# Minibinder variants against a Flavobacteriales DUF4274 protein

The target is a DUF4274 domain-containing protein from Flavobacteriales.

Target sequence: MEESQIIELANKKIIDFAESQNPKVWHQMTMDWNWDSEYNFLDWLINNPKTDRATILMIYWKSSPSHGFKNKILLEERYTNNFYNNQNIYFNPKDDEGDDWTEYNKDGAFEIPKIMFTLLEGEHIEYPNGYIEGIPEKLFYEIEELYE

Starting binder: VKFRLSPEQQAAYEQFKRDYLDEVGSPDLAEFKAFRVRWQIAHGFAPTYLSAALKRFYEELAA

The predicted pose of the binder on its target:
Amino acid sequence: MEESQIIELANKKIIDFAESQNPKVWHQMTMDWNWDSEYNFLDWLINNPKTDRATILMIYWKSSPSHGFKNKILLEERYTNNFYNNQNIYFNPKDDEGDDWTEYNKDGAFEIPKIMFTLLEGEHIEYPNGYIEGIPEKLFYEIEELYE
Amino acid sequence: VKFRLSPEQQAAYEQFKRDYLDEVGSPDLAEFKAFRVRWQIAHGFAPTYLSAALKRFYEELAA
């Protein structure tokens, strides 16, 4: 099987799993996600109005917005214009598991709207157990077998 | 279980491990995160570059 076909099948498996879950689980998947991954899960979240605003804010800051990224403007517009219907999860860009993403984004040439700096109140979500790179362990190994 | 890293990513990962063990070598989380960020910036990388692999390295070091 060609690598592009494997990636397509893996994307389907990941999205099928996510569709069977809820926005809290999506946030946990994002907390553990492999940002070097070629899978489209983060793009799926950005395009889903049910994704919690905290998950979107986390994606935004982890994408190095002061240095620019593909969906920066789209994300800012959707976040500002209430495209995302859920706001139940806590996220602070200045303290995310000890990381201050705002500090890491002082050097770039791209502006960051003031609204993106405001922490979101809500449920504090625990870092997930039983996941590998944001994918449930069993599913991760099923996907890895496709590459063998 | 193998990480699927490109040759460039693998080389950077191995270099990070050497640099961390040589310059810090501590299982302290705060020291690890501080070094990781300095190292990533010094090499022109985003603070999420290799984060999954680096997290696993830290977990093995702190175990």
């Amino acid at each position: 099987m060609e690598e592009s076909q494997i990636i397509e099948l893996a994307n389907k498996k990941i999205i099928d799993f996510a569709e069977s879950q809820n926005p809290k689980v999506w946030h946990q998947m994002t907390m553990d996600w492999n940002w070097d991954s070629e899978y489209n899960f983060l793009d799926w979240l950005i395009n889903n109005p049910k994704t919690d605003r905290a998950t979107i804010l986390m994606i935004y800051w982890k994408s190095s917005p002061s240095h620019g990224f593909k969906n920066k403007i789209l994300l800012e517009e959707r976040y500002t214009n209430n495209f995302y219907n859920n706001q139940n999860i806590y996220f602070n860009p200045k303290d995310d598991e000890g990381d201050d993403w705002t500090e890491y984004n002082k050097d770039g040439a791209f502006e960051i709207p003031k609204i993106m700096f405001t922490l979101l109140e809500g449920e504090h979500i625990e870092y997930p157990n039983g996941y590998i790179e944001g994918i449930p362990e069993k599913l991760f190994y099923e996907i890895e077998e496709l590459y063998e | 279980v193998k990480f699927r890293l490109s040759p460039e990513q693998q080389a950077a990962y191995e270099q990070f491990k050497r640099d961390y063990l040589d310059e810090v070598g501590s299982p302290d989380l705060a020291e690890f995160k501080a070094f990781r960020v300095r190292w990533q910036i010094a090499h022109g990388f985003a603070p999420t570059y290799l984060s999954a692999a680096l997290k696993r390295f830290y977990e093995e070091l702190a175990a």

All structures and outcomes here are computed rather than measured, so real binding may differ.

## The helices and the loop between them

The first design makes the edit A52→L in binder helix 3, where alanine rests against target N34 and E133. Predicted affinity falls sharply, and the starting binder remains the current lead. The variant cannot be placed reliably on the target, which suggests too little room for leucine.

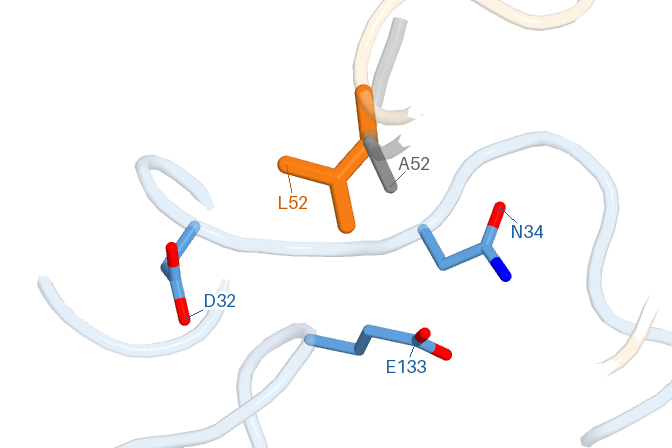
A52→L beside target D32, N34 and E133, with the old side chain gray, the new one orange and target residues blue. Only one of the repeated predictions is pictured each time, with dashes for its possible hydrogen bonds; the text counts only contacts that most of the models share.

P47→L replaces a loop proline lying against target W101 and Y104. The predicted effect is strongly negative, with no dependable binding geometry. Proline probably both shapes the loop and offers a compact ring to these aromatics.

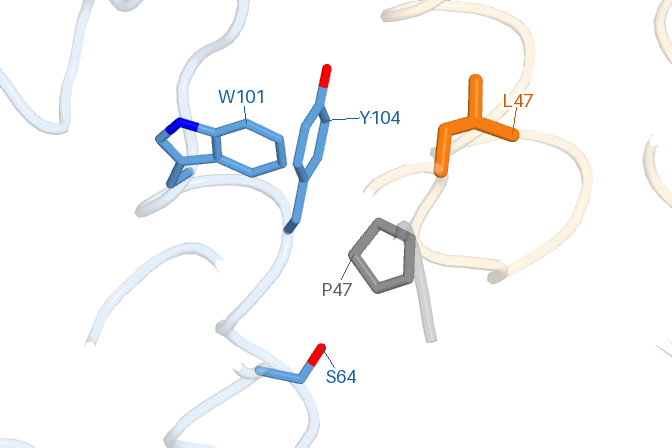
P47→L with target S64, W101 and Y104.

The next design pairs K33→S with R56→M. Binder K33, in helix 2, hydrogen-bonds to the backbone of target E97 and forms a salt bridge with target D99; binder R56, in helix 3, bridges to target E133. Predicted binding is reduced and the placement becomes uncertain. Losing positive charges opposite an acidic surface is a plausible cause, though neither edit is isolated.

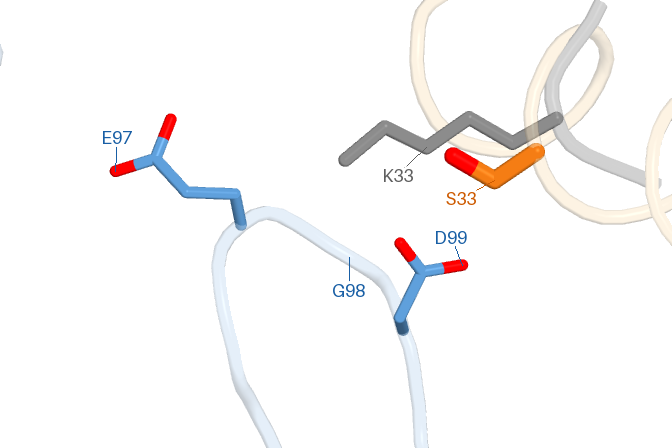
K33→S with target E97, G98 and D99.

## The N-terminal segment

F3→I changes a loop phenylalanine that leans on target E133. Predicted binding is essentially unchanged, and the edit is not kept. Isoleucine finds no consistent partner and binder R4 loses its hydrogen bond to target Y39, so both original contacts look dispensable.

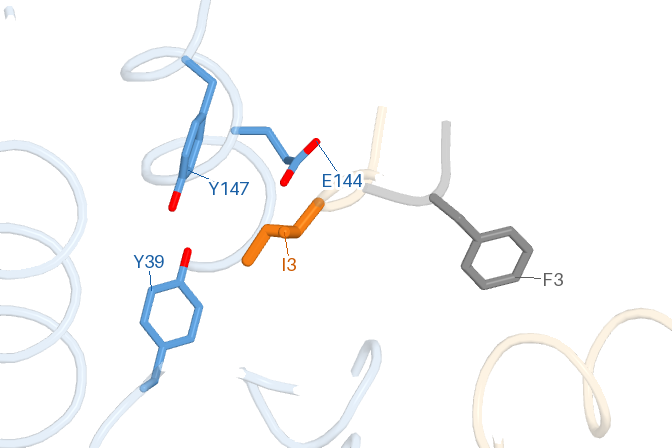
F3→I near target Y39, E144 and Y147, with the old binder overlaid on the new pose.

V1→M lengthens the binder's first residue, which sits against target F140 and Y141. This design comes out level in the prediction and is set aside. Methionine lies against target E144 instead, while binder F3 leaves target E133, suggesting an adaptable terminus.

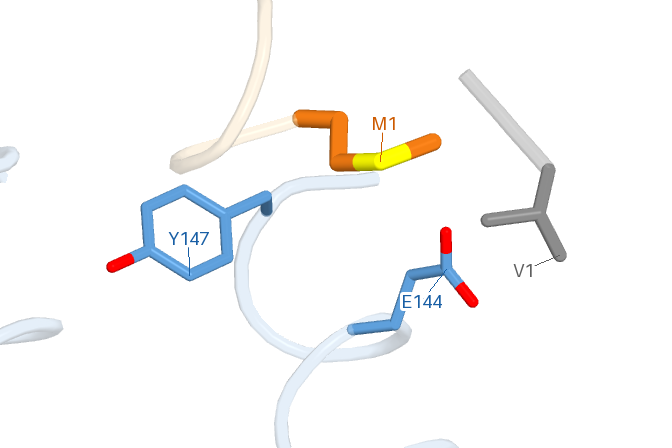
V1→M near target E144 and Y147, with the old binder overlaid on the new pose.

## Around target D36 and D99

Y49→F removes the hydroxyl from a loop tyrosine that only grazes target D36. Predicted affinity holds steady, so the current lead stays. Phenylalanine is just as peripheral. Binder Q40 and I41 engage target Y104 and binder T48 loses its packing with target W101, apparently to no net effect.

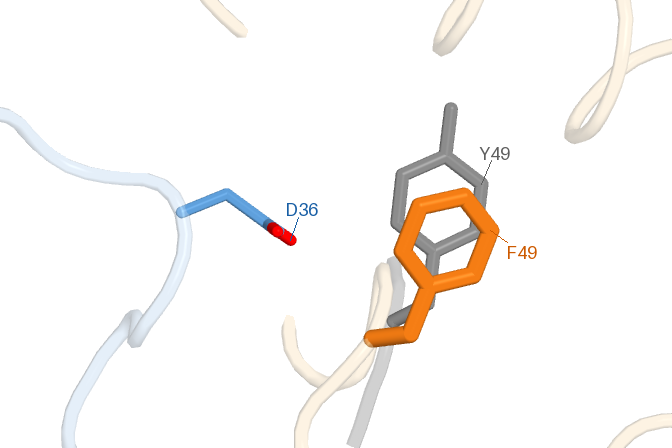
Y49→F beside target D36.

L50→K puts a charge on a loop residue whose backbone hydrogen-bonds to target D36. The design comes out behind in the prediction, without a well-defined complex. Lysine could make the same backbone bond, so the problem probably lies in accommodating its long, charged side chain.

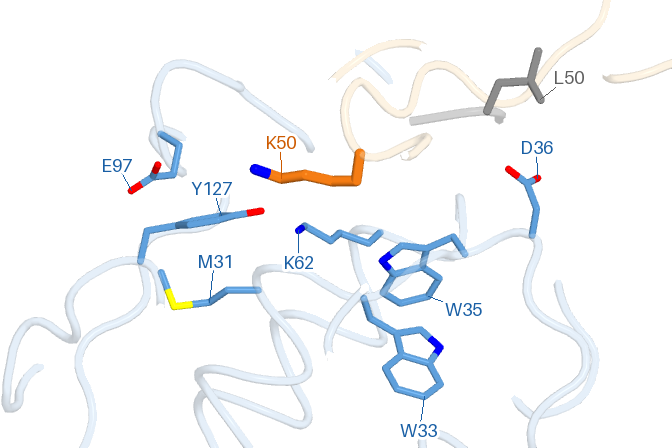
L50→K overlaid on the earlier pose, near target W33, W35, D36 and K62.

F3→I returns alongside R36→P. Binder F3 touches target E133, and binder R36, in helix 2, forms a salt bridge with target D99. Predicted affinity is much lower, and no convincing arrangement emerges. Since F3→I alone is neutral, proline is the likely cause: it removes the charge and tends to break helices.

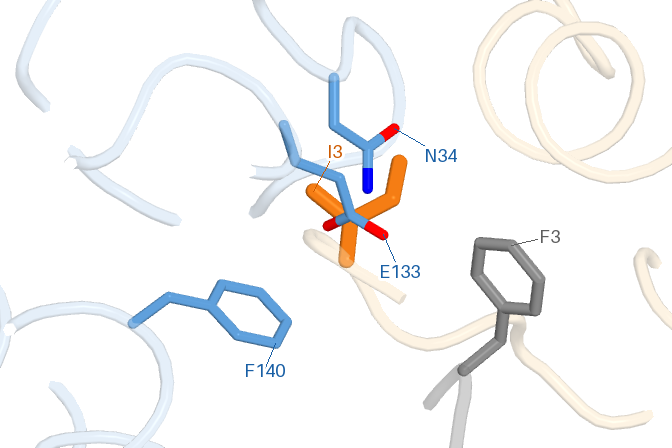
F3→I overlaid on the earlier pose, near target N34, E133 and F140.

L50→E and R56→V together alter the residue whose backbone binds target D36 and the arginine paired with target E133. Predicted binding is greatly reduced, leaving the binder's position unresolved. Either edit could be responsible, as both make the binder more negative against an acidic partner.

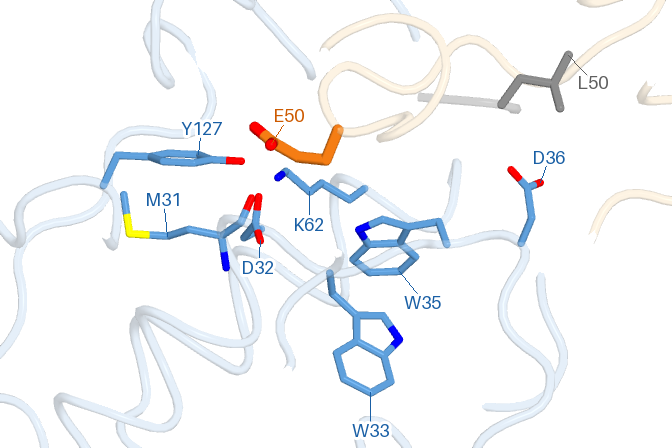
L50→E overlaid on the earlier pose, near target D32, W35, D36 and K62.

## The central loop and the interface edges

T48→W enlarges a loop threonine that nestles among target W35, K62 and W101 and hydrogen-bonds to the K62 backbone. The predicted effect is negative. No trustworthy complex forms in the model, perhaps because an indole cannot fit between those large side chains.

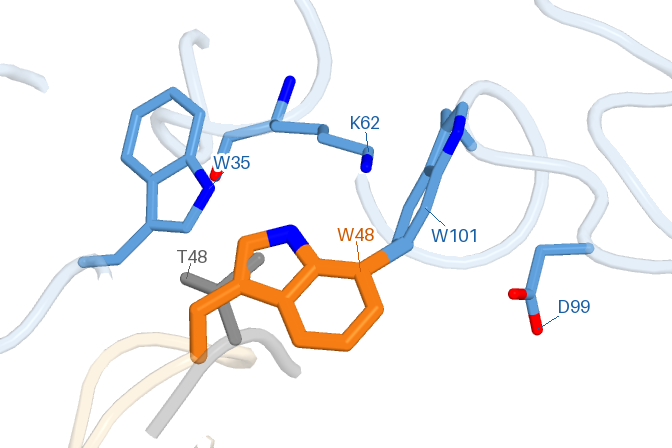
T48→W among target W35, K62, D99 and W101.

V1→I adds a carbon to the valine touching target F140 and Y141. Predicted affinity is about the same, and valine stays. Isoleucine covers the same aromatic patch, as suits a similar hydrophobic residue, although binder R4 loses its bond to target Y39.

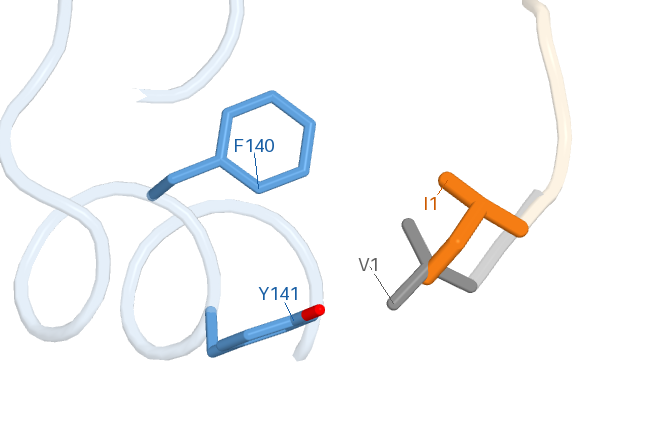
V1→I against target F140 and Y141.

A46→D introduces an acid where the binder loop brushes target S64. The predicted effect is neutral, and the edit is dropped. Aspartate only skims target K62, S63, S64 and Y104. Elsewhere, gains and losses may cancel: binder Q9 and Q40 gain hydrogen bonds to target D36 and Y104, while binder F3, R4 and T48 give up contacts.

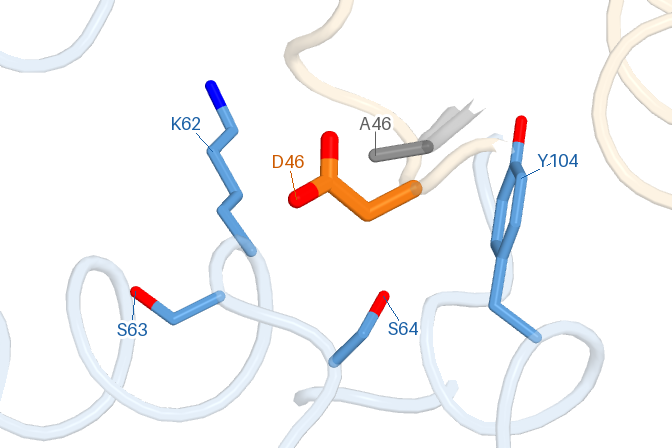
A46→D beside target K62, S63, S64 and Y104.

Another design combines F3→K with A52→L. Both original residues touch target E133, and the alanine also meets target N34. Predicted affinity falls and the docking is uncertain. Crowding by leucine would again fit, though no contacts explain why the drop is smaller than with A52→L alone.

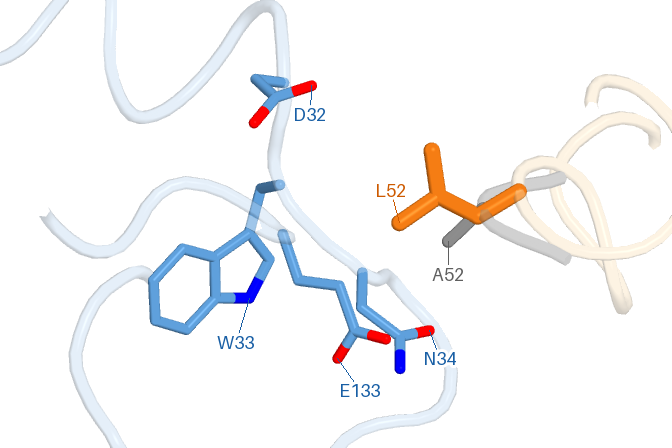
A52→L with target D32, W33, N34 and E133.

R4→M comes with T48→E. Binder R4 hydrogen-bonds to target Y39, pairs with target E144 and rests on target Y147; binder T48 sits among target W35, K62 and W101. Predicted binding is reduced, with no reliable placement. The lost salt bridge, a carboxylate in a tight site, or both could account for it.

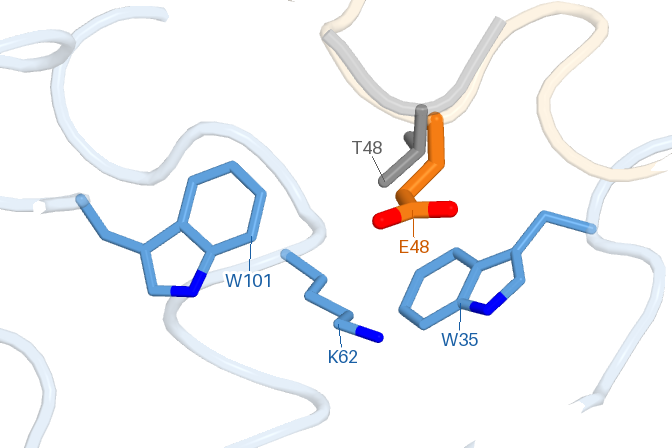
T48→E among target W35, K62 and W101.

T48→G removes the side chain from that same site among target W35, K62 and W101. Predicted affinity rises, and this design becomes the current lead. Glycine makes a backbone-to-backbone hydrogen bond with target K62, perhaps because the loop can settle more comfortably. Binder Q40 and I41 engage target Y104, but they also do so with the neutral Y49→F, so that is unlikely to be the whole reason. Binder R4 loses its bond to target Y39.

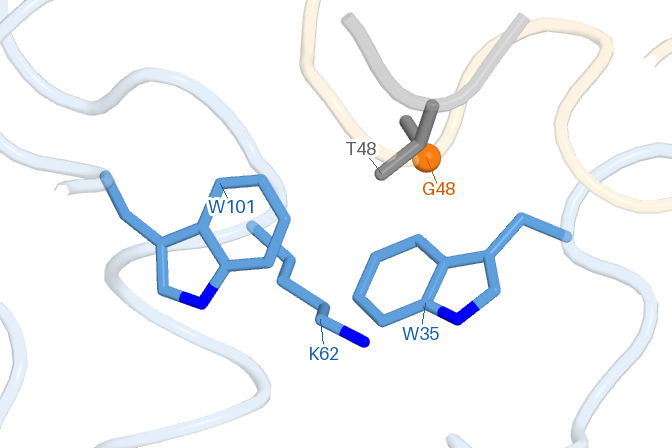
T48→G among target W35, K62 and W101.

## Facing target D36 and Y104

On this glycine background, Y49→D replaces the tyrosine that lightly touches target D36. The design comes out far ahead in the prediction and becomes the current lead. The contacts do not readily explain this, since the aspartate sits near the like charge of target D36. Binder Q9 gains a hydrogen bond to that residue, but the same bond accompanies the neutral A46→D. A change in the loop's preferred shape is one possibility.

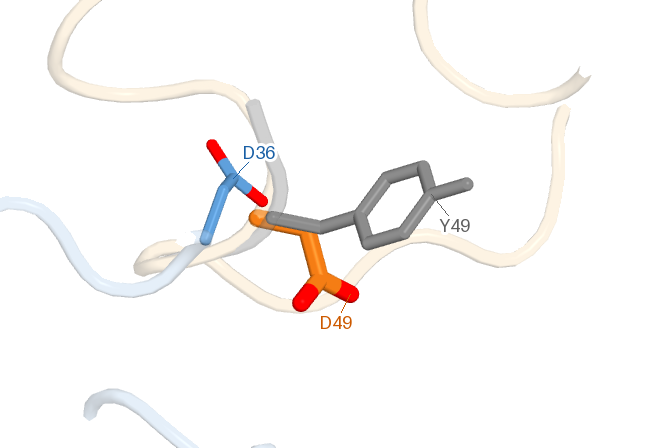
Y49→D beside target D36.

F3→L and Q9→K are then added together. In the current lead, binder F3 lies against target Y39 and F140, and binder Q9, in helix 1, hydrogen-bonds to target D36. Predicted binding is improved, and both edits are carried forward. Leucine has no lasting contact, whereas lysine lies along target D36 and forms a salt bridge with it; binder R4 also picks up a bridge to target E144. Charge pairing may explain the gain, but the edits are not tested separately.

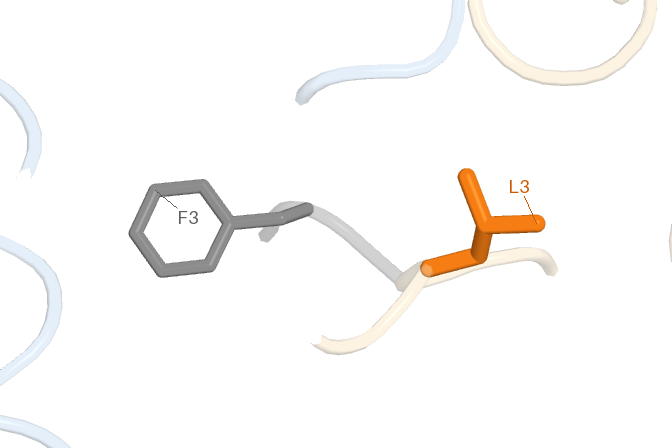
F3→L with the old binder overlaid on the new pose and no target residue close enough to draw.

Q40→Y is paired with A46→N. Binder Q40, in helix 2, both touches and hydrogen-bonds to target Y104, while binder A46 now rests on target S63 and S64. Predicted affinity is far lower, so neither edit is kept. Tyrosine still contacts target Y104 but lacks the hydrogen bond. Asparagine keeps alanine's contacts and hydrogen-bonds to target S64, which binder P47 now also touches. The lost bond or the added bulk at either site may outweigh these gains.

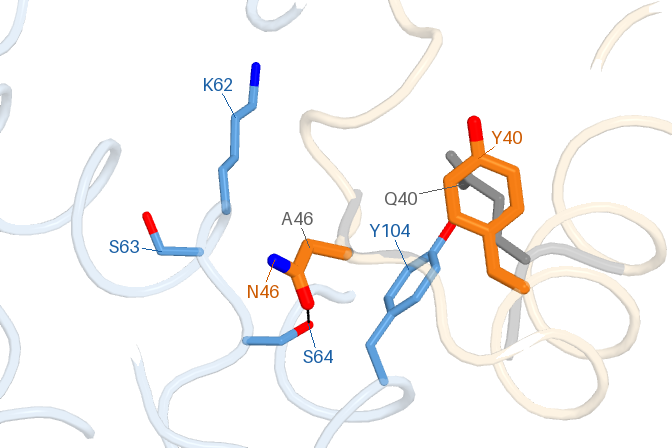
Q40→Y and A46→N with target K62, S63, S64 and Y104.

## The whole interface

The best design overall carries F3→L, Q9→K, T48→G and Y49→D. It comes out far ahead of the start in the prediction, with a confidently modelled interface.

Final binder: VKLRLSPEKQAAYEQFKRDYLDEVGSPDLAEFKAFRVRWQIAHGFAPGDLSAALKRFYEELAA

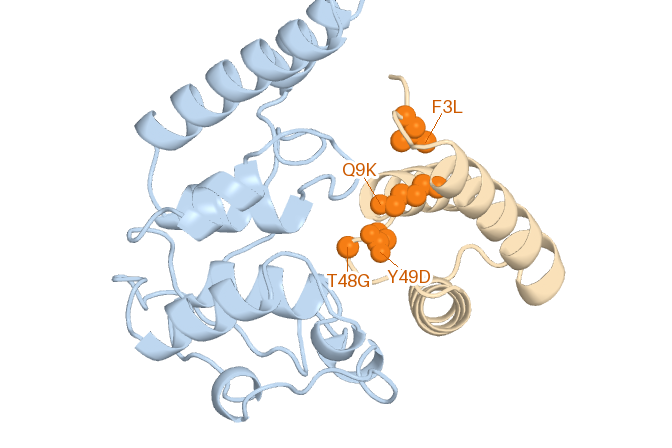
The final complex, with the target pale blue, the binder pale orange and side chains that differ from the start as orange spheres.

The predictions favor a compact central loop in the binder: proline at 47 against target W101 and Y104, glycine at 48 bonded to the target K62 backbone, aspartate at 49, and leucine at 50 with its backbone bonded to target D36. Nearby, a small alanine at 52 suits target N34 and E133.

Around that core, the favored design meets acids with bases, pairing binder K9 with target D36, binder K33 and R36 with target D99, and binder R4 with target E144, though these positions are only varied in paired edits. Binder V37 and I41 give target Y104 a hydrophobic surface, and binder Q40 adds a hydrogen bond. Binder positions 1 and 3 tolerate other hydrophobic residues.

The predictions argue against bulk at binder positions 48 and 52, leucine at 47 and charge at 50. On the evidence of paired edits, they also disfavor proline within helix 2, stripping away positive charges, and enlarging positions 40 and 46 together.